Improving a minibinder against the chaperone NapD

The target was the chaperone NapD from Hyphomicrobiales, possibly a single domain of it: MNATVHIASLLVHARAEAISQVERNLLAIDGAEIAHSDEQGRLIVTLETANEAEIVQALTDIQLLTGVVSASLVYHQTDGAPEAAPTSLQGDIK

The starting design was an 88-residue minibinder: SNIYPLLIILNVKVLKKFKKRGMSSRIIAKALEMLLEVFDEAEEGYEEFDPEEALEILDEIEKAVAEDPEAKEKAEEAKSRAKEVLAQ

Folding the sequences together gives this model.
């Protein structure tokens, strides 16, 4: 395994009745952690992956989970500086 | 609904993960910069944000970057912004 790690943050919206199921399925994804979950079905998920393609795959898998209304990539940073927090993505919080 | 409280939570949790991974103070400073931008854009609606939890994490971050003046200054500013929310 190389030393580079990609760290990303996702905003996930689940249907209220599916929150627990979505949480369980999120925790089954390698490198995923749930940083926030509320009764309105809004979740913050962090990912650690070996490369950017794995972030895209995880985002796609999450978007297809039963009970997930939407999932968006909000933040992406690499460990080890070749791609520091990107200046070009600085305004993409919206 | 207002997304800025969630974005504040997101950025604070990212900082905690970066500290756990031992990321450089330069990377942490850039993450702190993002958090401050979210605070600047937020005008109201801090209902989901727990400023006490955020202050605990930011205090740990400030100590972790104490030898980098730029990062330390940003961490201090982020703590001040979280304290303003707590006072509301």
């Amino acid at each position: 395994m190389n030393a580079t790690v990609h760290i990303a943050s996702l905003l996930v919206h689940a249907r209220a009745e599916a929150i627990s199921q979505v949480e369980r399925n999120l925790l089954a994804i390698d490198g995923a952690e749930i940083a926030h979950s509320d009764e309105q079905g809004r979740l913050i998920v962090t990912l650690e992956t070996a490369n950017e393609a794995e972030i895209v795959q995880a985002l796609t898998d999450i978007q297809l989970l039963t009970g997930v209304v939407s999932a968006s990539l909000v933040y992406h940073q690499t460990d080890g500086a070749p791609e520091a927090a990107p200046t070009s993505l600085q305004g993409d919080i919206k | 609904s207002n997304i800025y409280p969630l974005l504040i939570i997101l950025n604070v949790k990212v900082l905690k993960k970066f500290k756990k991974r031992g990321m450089s103070s330069r990377i942490i400073a850039k993450a702190l910069e993002m958090l401050l931008e979210v605070f600047d854009e937020a005008e109201e609606g801090y209902e989901e944000f727990d400023p006490e939890e955020a202050l605990e994490i930011l205090d740990e971050i400030e100590k972790a970057v104490a030898e980098d003046p730029e990062a330390k200054e940003k961490a201090e500013e982020a703590k001040s912004r979280a304290k303003e929310v707590l006072a509301q």

This binder had four helices, and it could not be placed on NapD with any certainty. All structures and binding outcomes here were computed from modeled complexes rather than measured. Each variant was made from the best design so far, called the parent, and compared with it.

1. The first variant carried N11Y and K13H, both in helix 1. With the parent's placement uncertain, neither Asn11 nor Lys13 had an identifiable partner. In silico, the pair raised affinity greatly, and the variant became the parent. Tyr11 lay against target Tyr75 and His13 against target Ala35, both strand residues. The rings may have given the helix broader surfaces with which to settle on the strands, though neither mutation was tested alone.

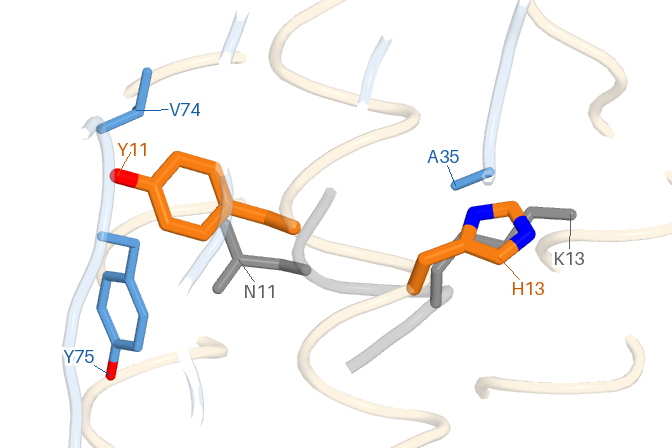
N11Y and K13H with target Ala35, Val74 and Tyr75, showing old side chains in gray, new ones in orange and target residues in blue. Throughout, dashed lines are the polar contacts of just the one model drawn; the text follows the consensus of the predictions, so the two can differ.

2. D40E lengthened an acidic side chain in helix 2 that had no lasting contact with NapD. The predicted outcome for binding was essentially no change, and the parent was kept. Glu40 found no partner either, as seems reasonable for a swap that preserved charge outside the interface.

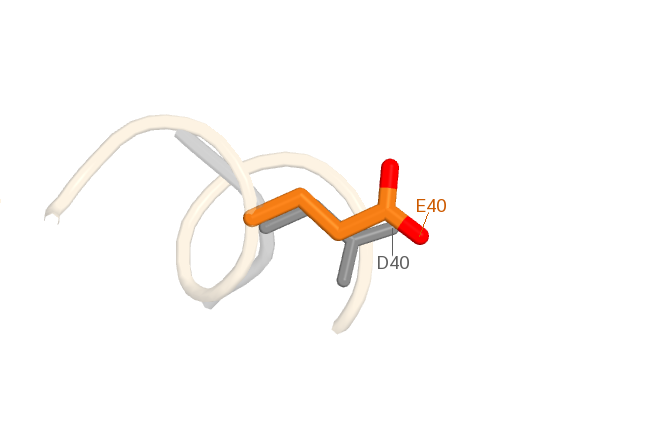
D40E, with no target residue near enough to draw.

3. I3V and Y11V in helix 1 came with R26Y in helix 2. Ile3 had rested on target Leu11 and Tyr11 on target Tyr75, while Arg26 had no regular partner. The computed result was weaker binding, so the parent stayed. None of the new residues engaged NapD, although binder Met34 now met target Tyr75. The valines were probably too short to preserve the nonpolar contacts at positions 3 and 11.

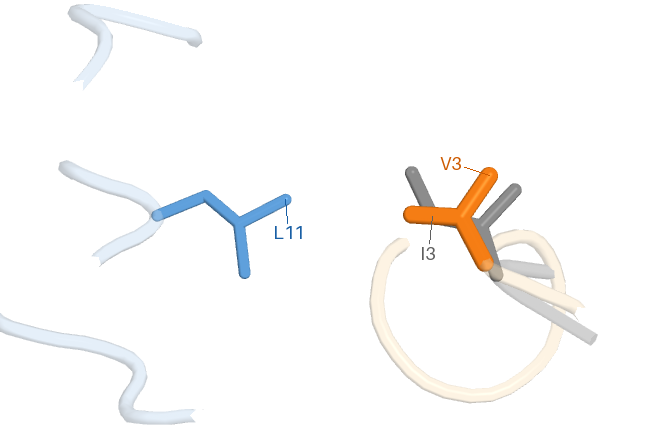
I3V with target Leu11.

4. This variant combined L10E, A31K, Y46F and E76Q. Leu10 in helix 1 had sat against target Ser9, Ile44 and Val74, and Ala31 in helix 2 had grazed target Tyr75. Binder Tyr46 and Glu76 lay outside the interface. The model expected binding to fall sharply, and the variant was dropped. It no longer had a well-defined position on NapD. Burying a charge beside target Ile44 and Val74 was a plausible cause, though the other mutations, especially the lysine, may have contributed.

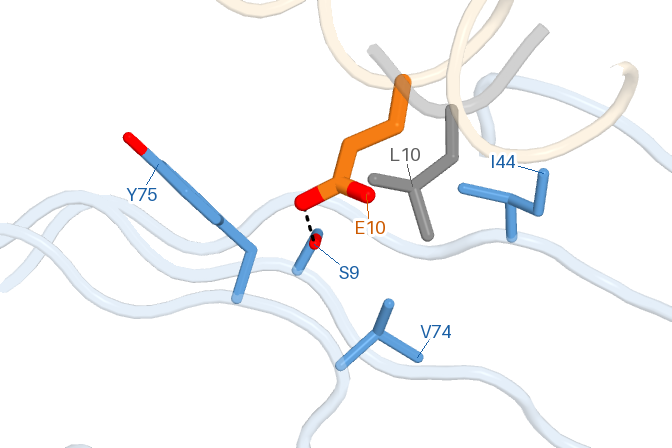
L10E with target Ser9, Ile44, Val74 and Tyr75.

5. I9S replaced a helix 1 isoleucine that had pressed against target His36 and Ile44. In silico, this single mutation lowered affinity greatly, and the parent stood. The serine only brushed those two residues. This suggested that position 9 needed nonpolar bulk, which a short hydroxyl-bearing side chain could not supply.

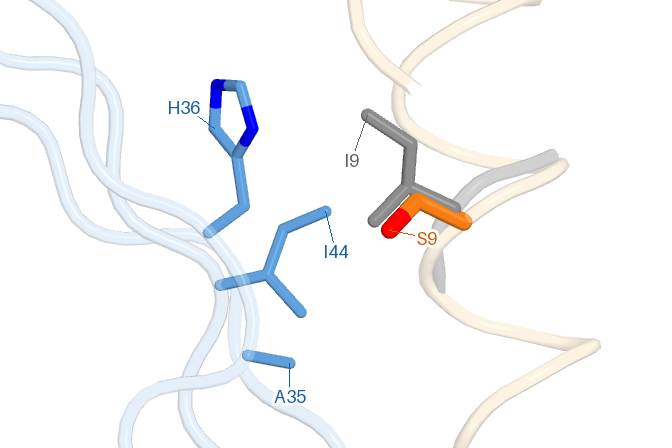
I9S with target Ala35, His36 and Ile44.

6. Helix 1 received L7Y, H13Y, K17E and R21F. Leu7 had lightly touched target Val74, and His13 had met target Ala35. Lys17 had lain along target Ile7 and formed salt bridges with target Glu33 and Glu48, while Arg21 had contacted target Val5 and paired with the same Glu48. The predicted outcome was a steep decline, and nothing was carried forward. The variant could not be reliably placed. Removing both positive charges and aiming a glutamate at an acidic patch probably hurt, although the tyrosines could not be ruled out.

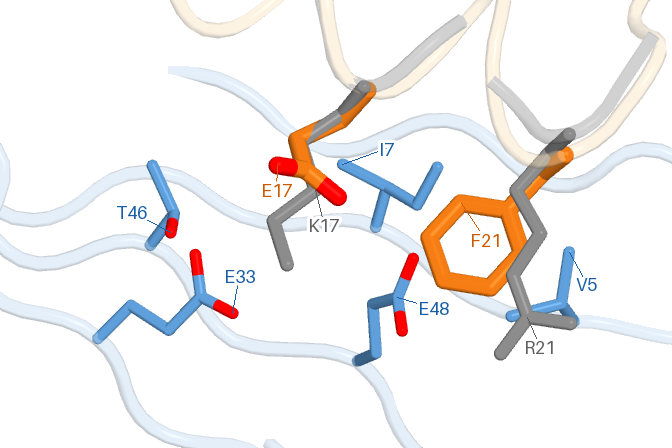
K17E and R21F, with the variant laid onto the parent's pose, beside target Val5, Ile7, Glu33, Thr46 and Glu48.

7. L10A shortened the helix 1 leucine that faced target Ser9, Ile44 and Val74. Binding was computed to be tighter, and this variant became the parent. Ala10 still reached target Ile44 and Val74. Binder Leu7 and Tyr11 now also settled against that valine, and binder Val14 against target Ser9. The leucine had perhaps propped the helix away from the strands, whereas a methyl group let its neighbors close in.

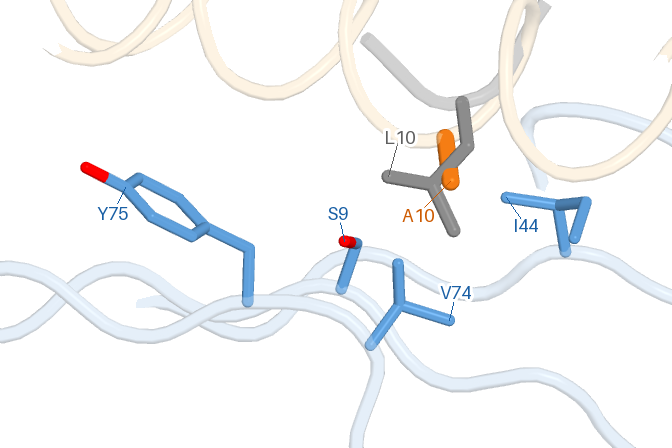
L10A with target Ser9, Ile44, Val74 and Tyr75.

8. L6Q in helix 1 was paired with M23Y in the following loop. Leu6 had contacted target Leu11, His36, Arg42 and Ile44, and Met23 had contacted target Ile7 and Asp79. For this pair, the model expected a large fall in binding, and the parent was retained. No dependable binding arrangement emerged. Glutamine may have been too polar for the leucine's niche, or tyrosine too rigid for the methionine's, but the effects could not be separated.

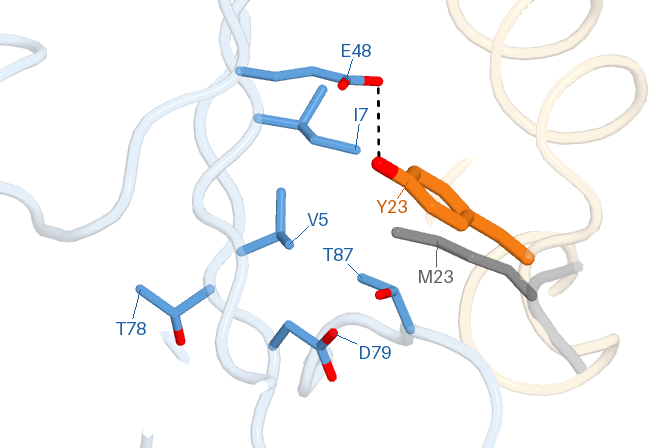
M23Y with target Val5, Ile7, Glu48, Thr78, Asp79 and Thr87.

9. A10S, A31V and E48Y came together. Ala10 had rested on target Ile44 and Val74, Ala31 had met target Tyr75, and the binder's own Glu48, in a loop, had skimmed target Arg42. In silico, the set lowered affinity and was discarded. Ser10 hydrogen-bonded to target Ser9 and kept target Ile44 but lost Val74. Val31 stayed on target Tyr75, and Tyr48 reached target His36 and Asp38. However, binder Val14 left target Ser9, and binder Met23 left target Ile7. The new interactions apparently did not repay the lost packing.

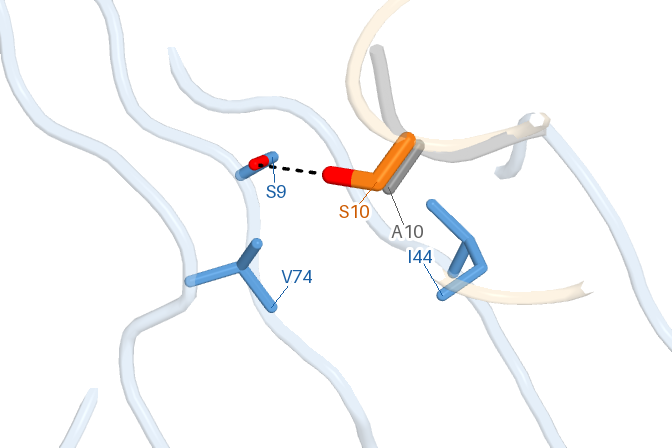
A10S with target Ser9, Ile44 and Val74.

10. V14E and F18A in helix 1 were joined by E48S. Val14 had touched target Ile7, Ser9 and Tyr75, Phe18 had covered target Ile7, Tyr75 and Gln77, and binder Glu48 had just reached target Arg42. The predicted outcome was a large decline, leaving the parent in place. Glu14 made hydrogen bonds to target Ser9 and Gln77, but Ala18 and Ser48 made only glancing contacts. Binder Ala10 and Tyr11 also came off target Val74. Stripping water from a carboxylate and giving up the ring's surface may have cost more than the hydrogen bonds returned.

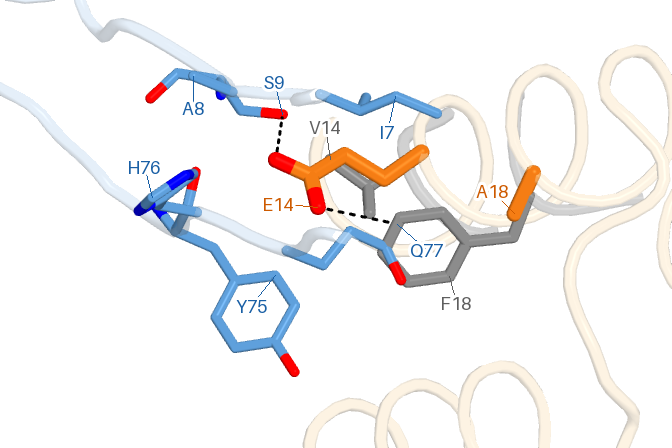
V14E and F18A with target Ile7, Ala8, Ser9, Tyr75, His76 and Gln77.

11. M23R put a charge at the loop position that had leaned on target Ile7 and Asp79. The computation gave weaker binding, and the methionine stayed. Arg23 formed a salt bridge with target Asp79 and a hydrogen bond to the backbone of target Val5, but gave up target Ile7. Packing was also lost between binder Val14 and target Ser9, and between binder Arg21 and target Glu48. A flexible nonpolar side chain seemed to suit this spot better, despite the nearby acid.

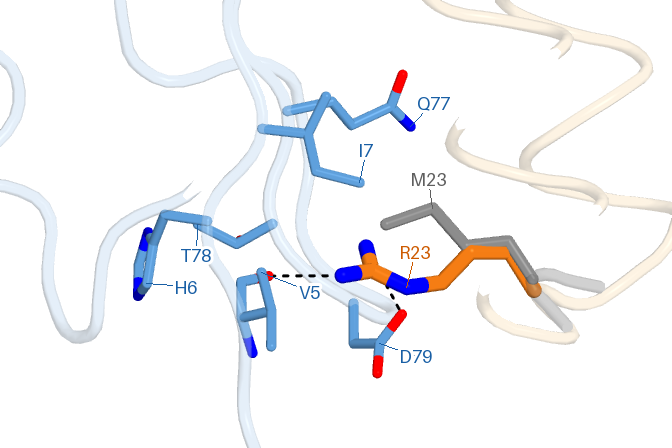
M23R with target Val5, His6, Ile7, Gln77, Thr78 and Asp79.

12. K19V in helix 1, I61V in helix 3 and E67G in a loop altered residues that had no persistent contact with NapD. The model expected binding to rise, and all three passed into the new parent. The replacements did not engage the target either, so the contacts did not explain the gain.

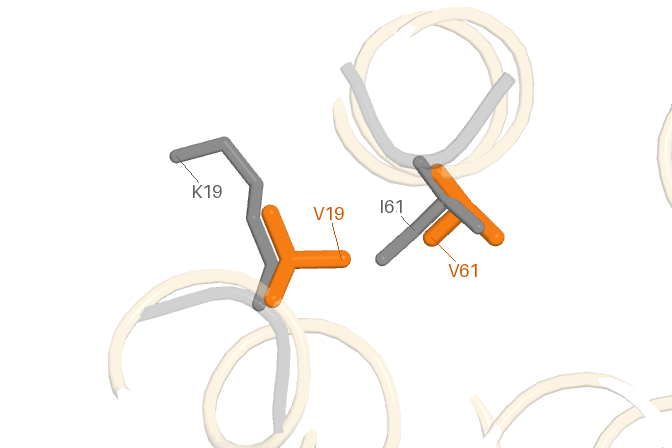
K19V and I61V, with no target residue near enough to draw.

13. This variant carried I8A and F18L in helix 1, V38A in helix 2 and S80A in helix 4. Only Phe18 had been at the interface, against target Ile7, Tyr75 and Gln77. In silico, the mutations raised affinity, and the variant became the parent. Leu18 kept target Ile7 and Gln77, while the alanines stayed clear of NapD. Binder Glu48 gained target His36 and Asp38, whereas binder Leu6 lost target His36 and, along with binder Ile9, target Ile44. Leucine appeared large enough for position 18, but these mixed shifts credited no single mutation.

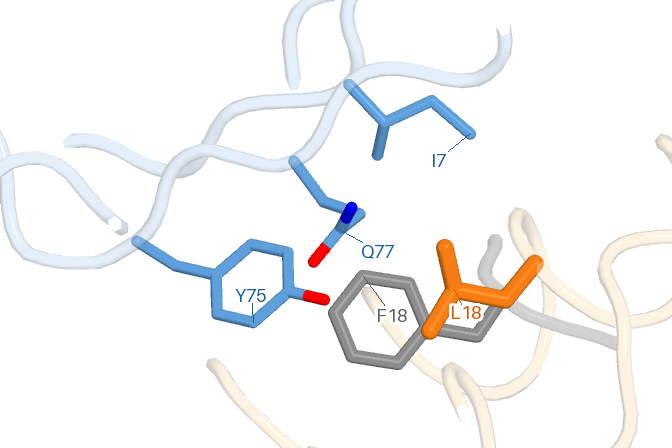
F18L with target Ile7, Tyr75 and Gln77.

14. I9S and H13I changed residues one turn apart on helix 1, which had touched target His36 and Ala35, respectively. The predicted outcome was a severe decline, and both were rejected. Ile13 contacted target Ala35 and Ile44, but binder Ser9 only grazed the latter. Despite some new packing elsewhere, binder Lys17 and Leu18 both lost target Ile7. The serine was the likelier cause, given its earlier effect alone.

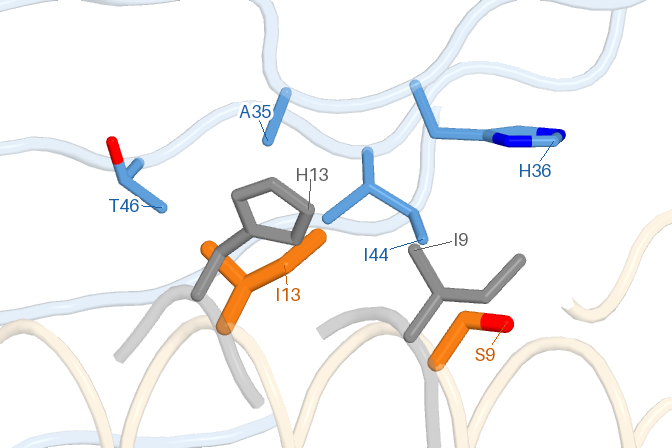
H13I and I9S with target Ala35, His36, Ile44 and Thr46.

15. A10I and R21L both lay in helix 1. Ala10 had faced target Ile44, while Arg21 had touched target Val5 and formed a salt bridge with target Glu48. Computed binding was much weaker, and the parent remained. Ile10 reached target Ile44 and Val74, and Leu21 lay against target Ile7 and Glu48 with no charge to pair. Binder Ile3, Leu7 and Ala31 lost their contacts with target Leu11, Val74 and Tyr75, respectively. Renewed bulk at position 10, the missing salt bridge or both could have been responsible.

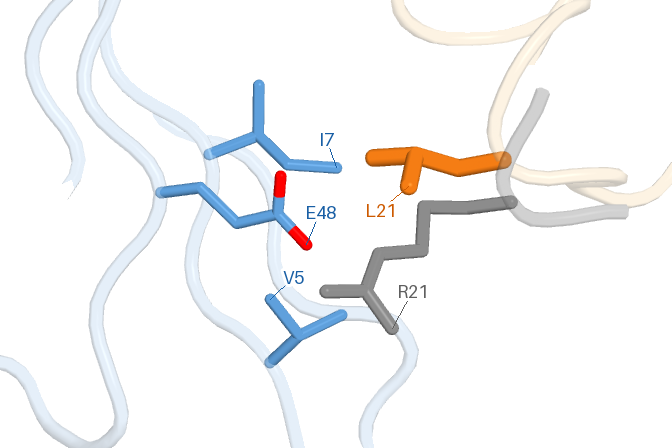
R21L with target Val5, Ile7 and Glu48.

16. E43G and A66K replaced two loop residues without regular partners on NapD. The model expected binding to hold about level, so the parent was unchanged. Neither new residue joined the interface. Binder Glu48 traded its contact with target Asp38 for a salt bridge to target Arg42, and binder Ile3 slipped off target Leu11. These shifts may have roughly canceled.

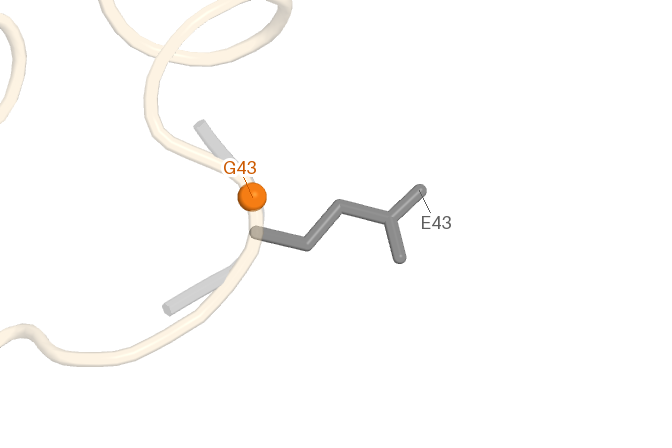
E43G, with no target residue near enough to draw.

17. V14L added one carbon to a helix 1 side chain that had rested on target Tyr75. In silico, it lowered affinity greatly, and valine was kept. Leu14 still met that tyrosine, but binder Ala31 lost it, and binder Ile9 and Glu48 left target His36. Instead, binder Leu6 and Ile9 met target Ile44, and binder Phe49 met target His36. Such widespread rearrangement suggested that the longer side chain had shifted the whole binder.

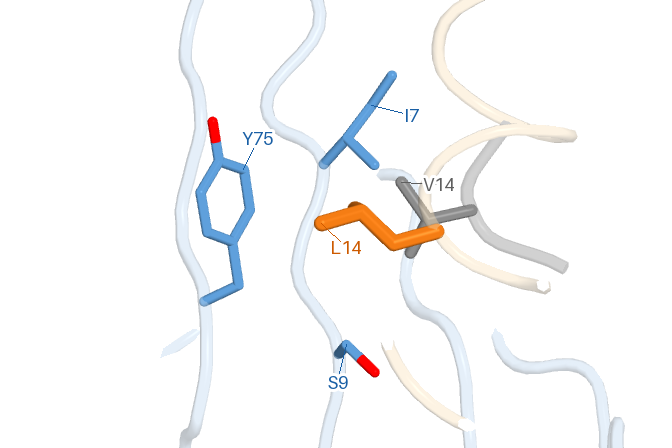
V14L with target Ile7, Ser9 and Tyr75.

18. K30R exchanged one basic residue for another at a helix 2 position with no sustained target contact. The predicted outcome was no appreciable change, and the parent was kept. Arg30 also stayed free of NapD, which probably explained why the swap mattered so little.

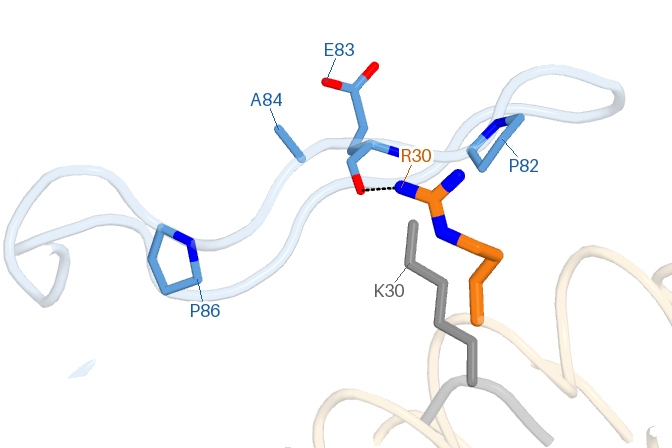
K30R with target Pro82, Glu83, Ala84 and Pro86.

The best design overall was variant 13: SNIYPLLAIAYVHVLKKLVKRGMSSRIIAKALEMLLEAFDEAEEGYEEFDPEEALEILDEVEKAVAGDPEAKEKAEEAKARAKEVLAQ

It carried I8A, L10A, N11Y, K13H, F18L, K19V, V38A, I61V, E67G and S80A. It was predicted to bind far better than the starting design, through a confidently modeled interface.

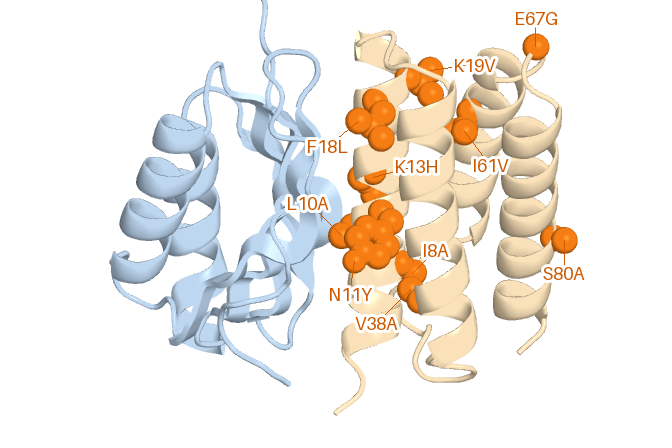
The whole final complex, with the target in pale blue, the binder in pale orange and side chains that differ from the start as orange spheres.

The predictions favored a binder that laid helix 1 across NapD's strands with a mostly nonpolar face. Binder Ile3, Leu6, Leu7 and Ile9 met target Leu11, Arg42, Val74 and His36, respectively, and the case for nonpolar bulk was clearest at position 9. Binder Tyr11 lay on target Tyr75 and hydrogen-bonded to the backbone of target Val74, while binder His13 covered target Ala35. These two rings were favored as a pair. In the middle of the helix, small side chains did best: Ala10 against target Ile44 and Val14 against target Tyr75 each outperformed leucine in a direct comparison.

Farther along, the predictions favored keeping Lys17 and Arg21 positive beside the acidic patch of target Glu33 and Glu48, and a sizable nonpolar residue such as Leu18 over target Ile7, although these positions were only changed alongside others. Flexible Met23 was preferred to arginine near target Thr78 and Asp79. Binder Ile27, Ala31 and Met34 added support from helix 2 at target Gln77 and Tyr75, and binder Glu48 rested on target His36 and Asp38. The modeled outcomes argued against polar replacements on the nonpolar face, extra bulk at positions 10 and 14, and removal of the basic pair. They also warned against buying a new hydrogen bond or salt bridge at the cost of existing packing.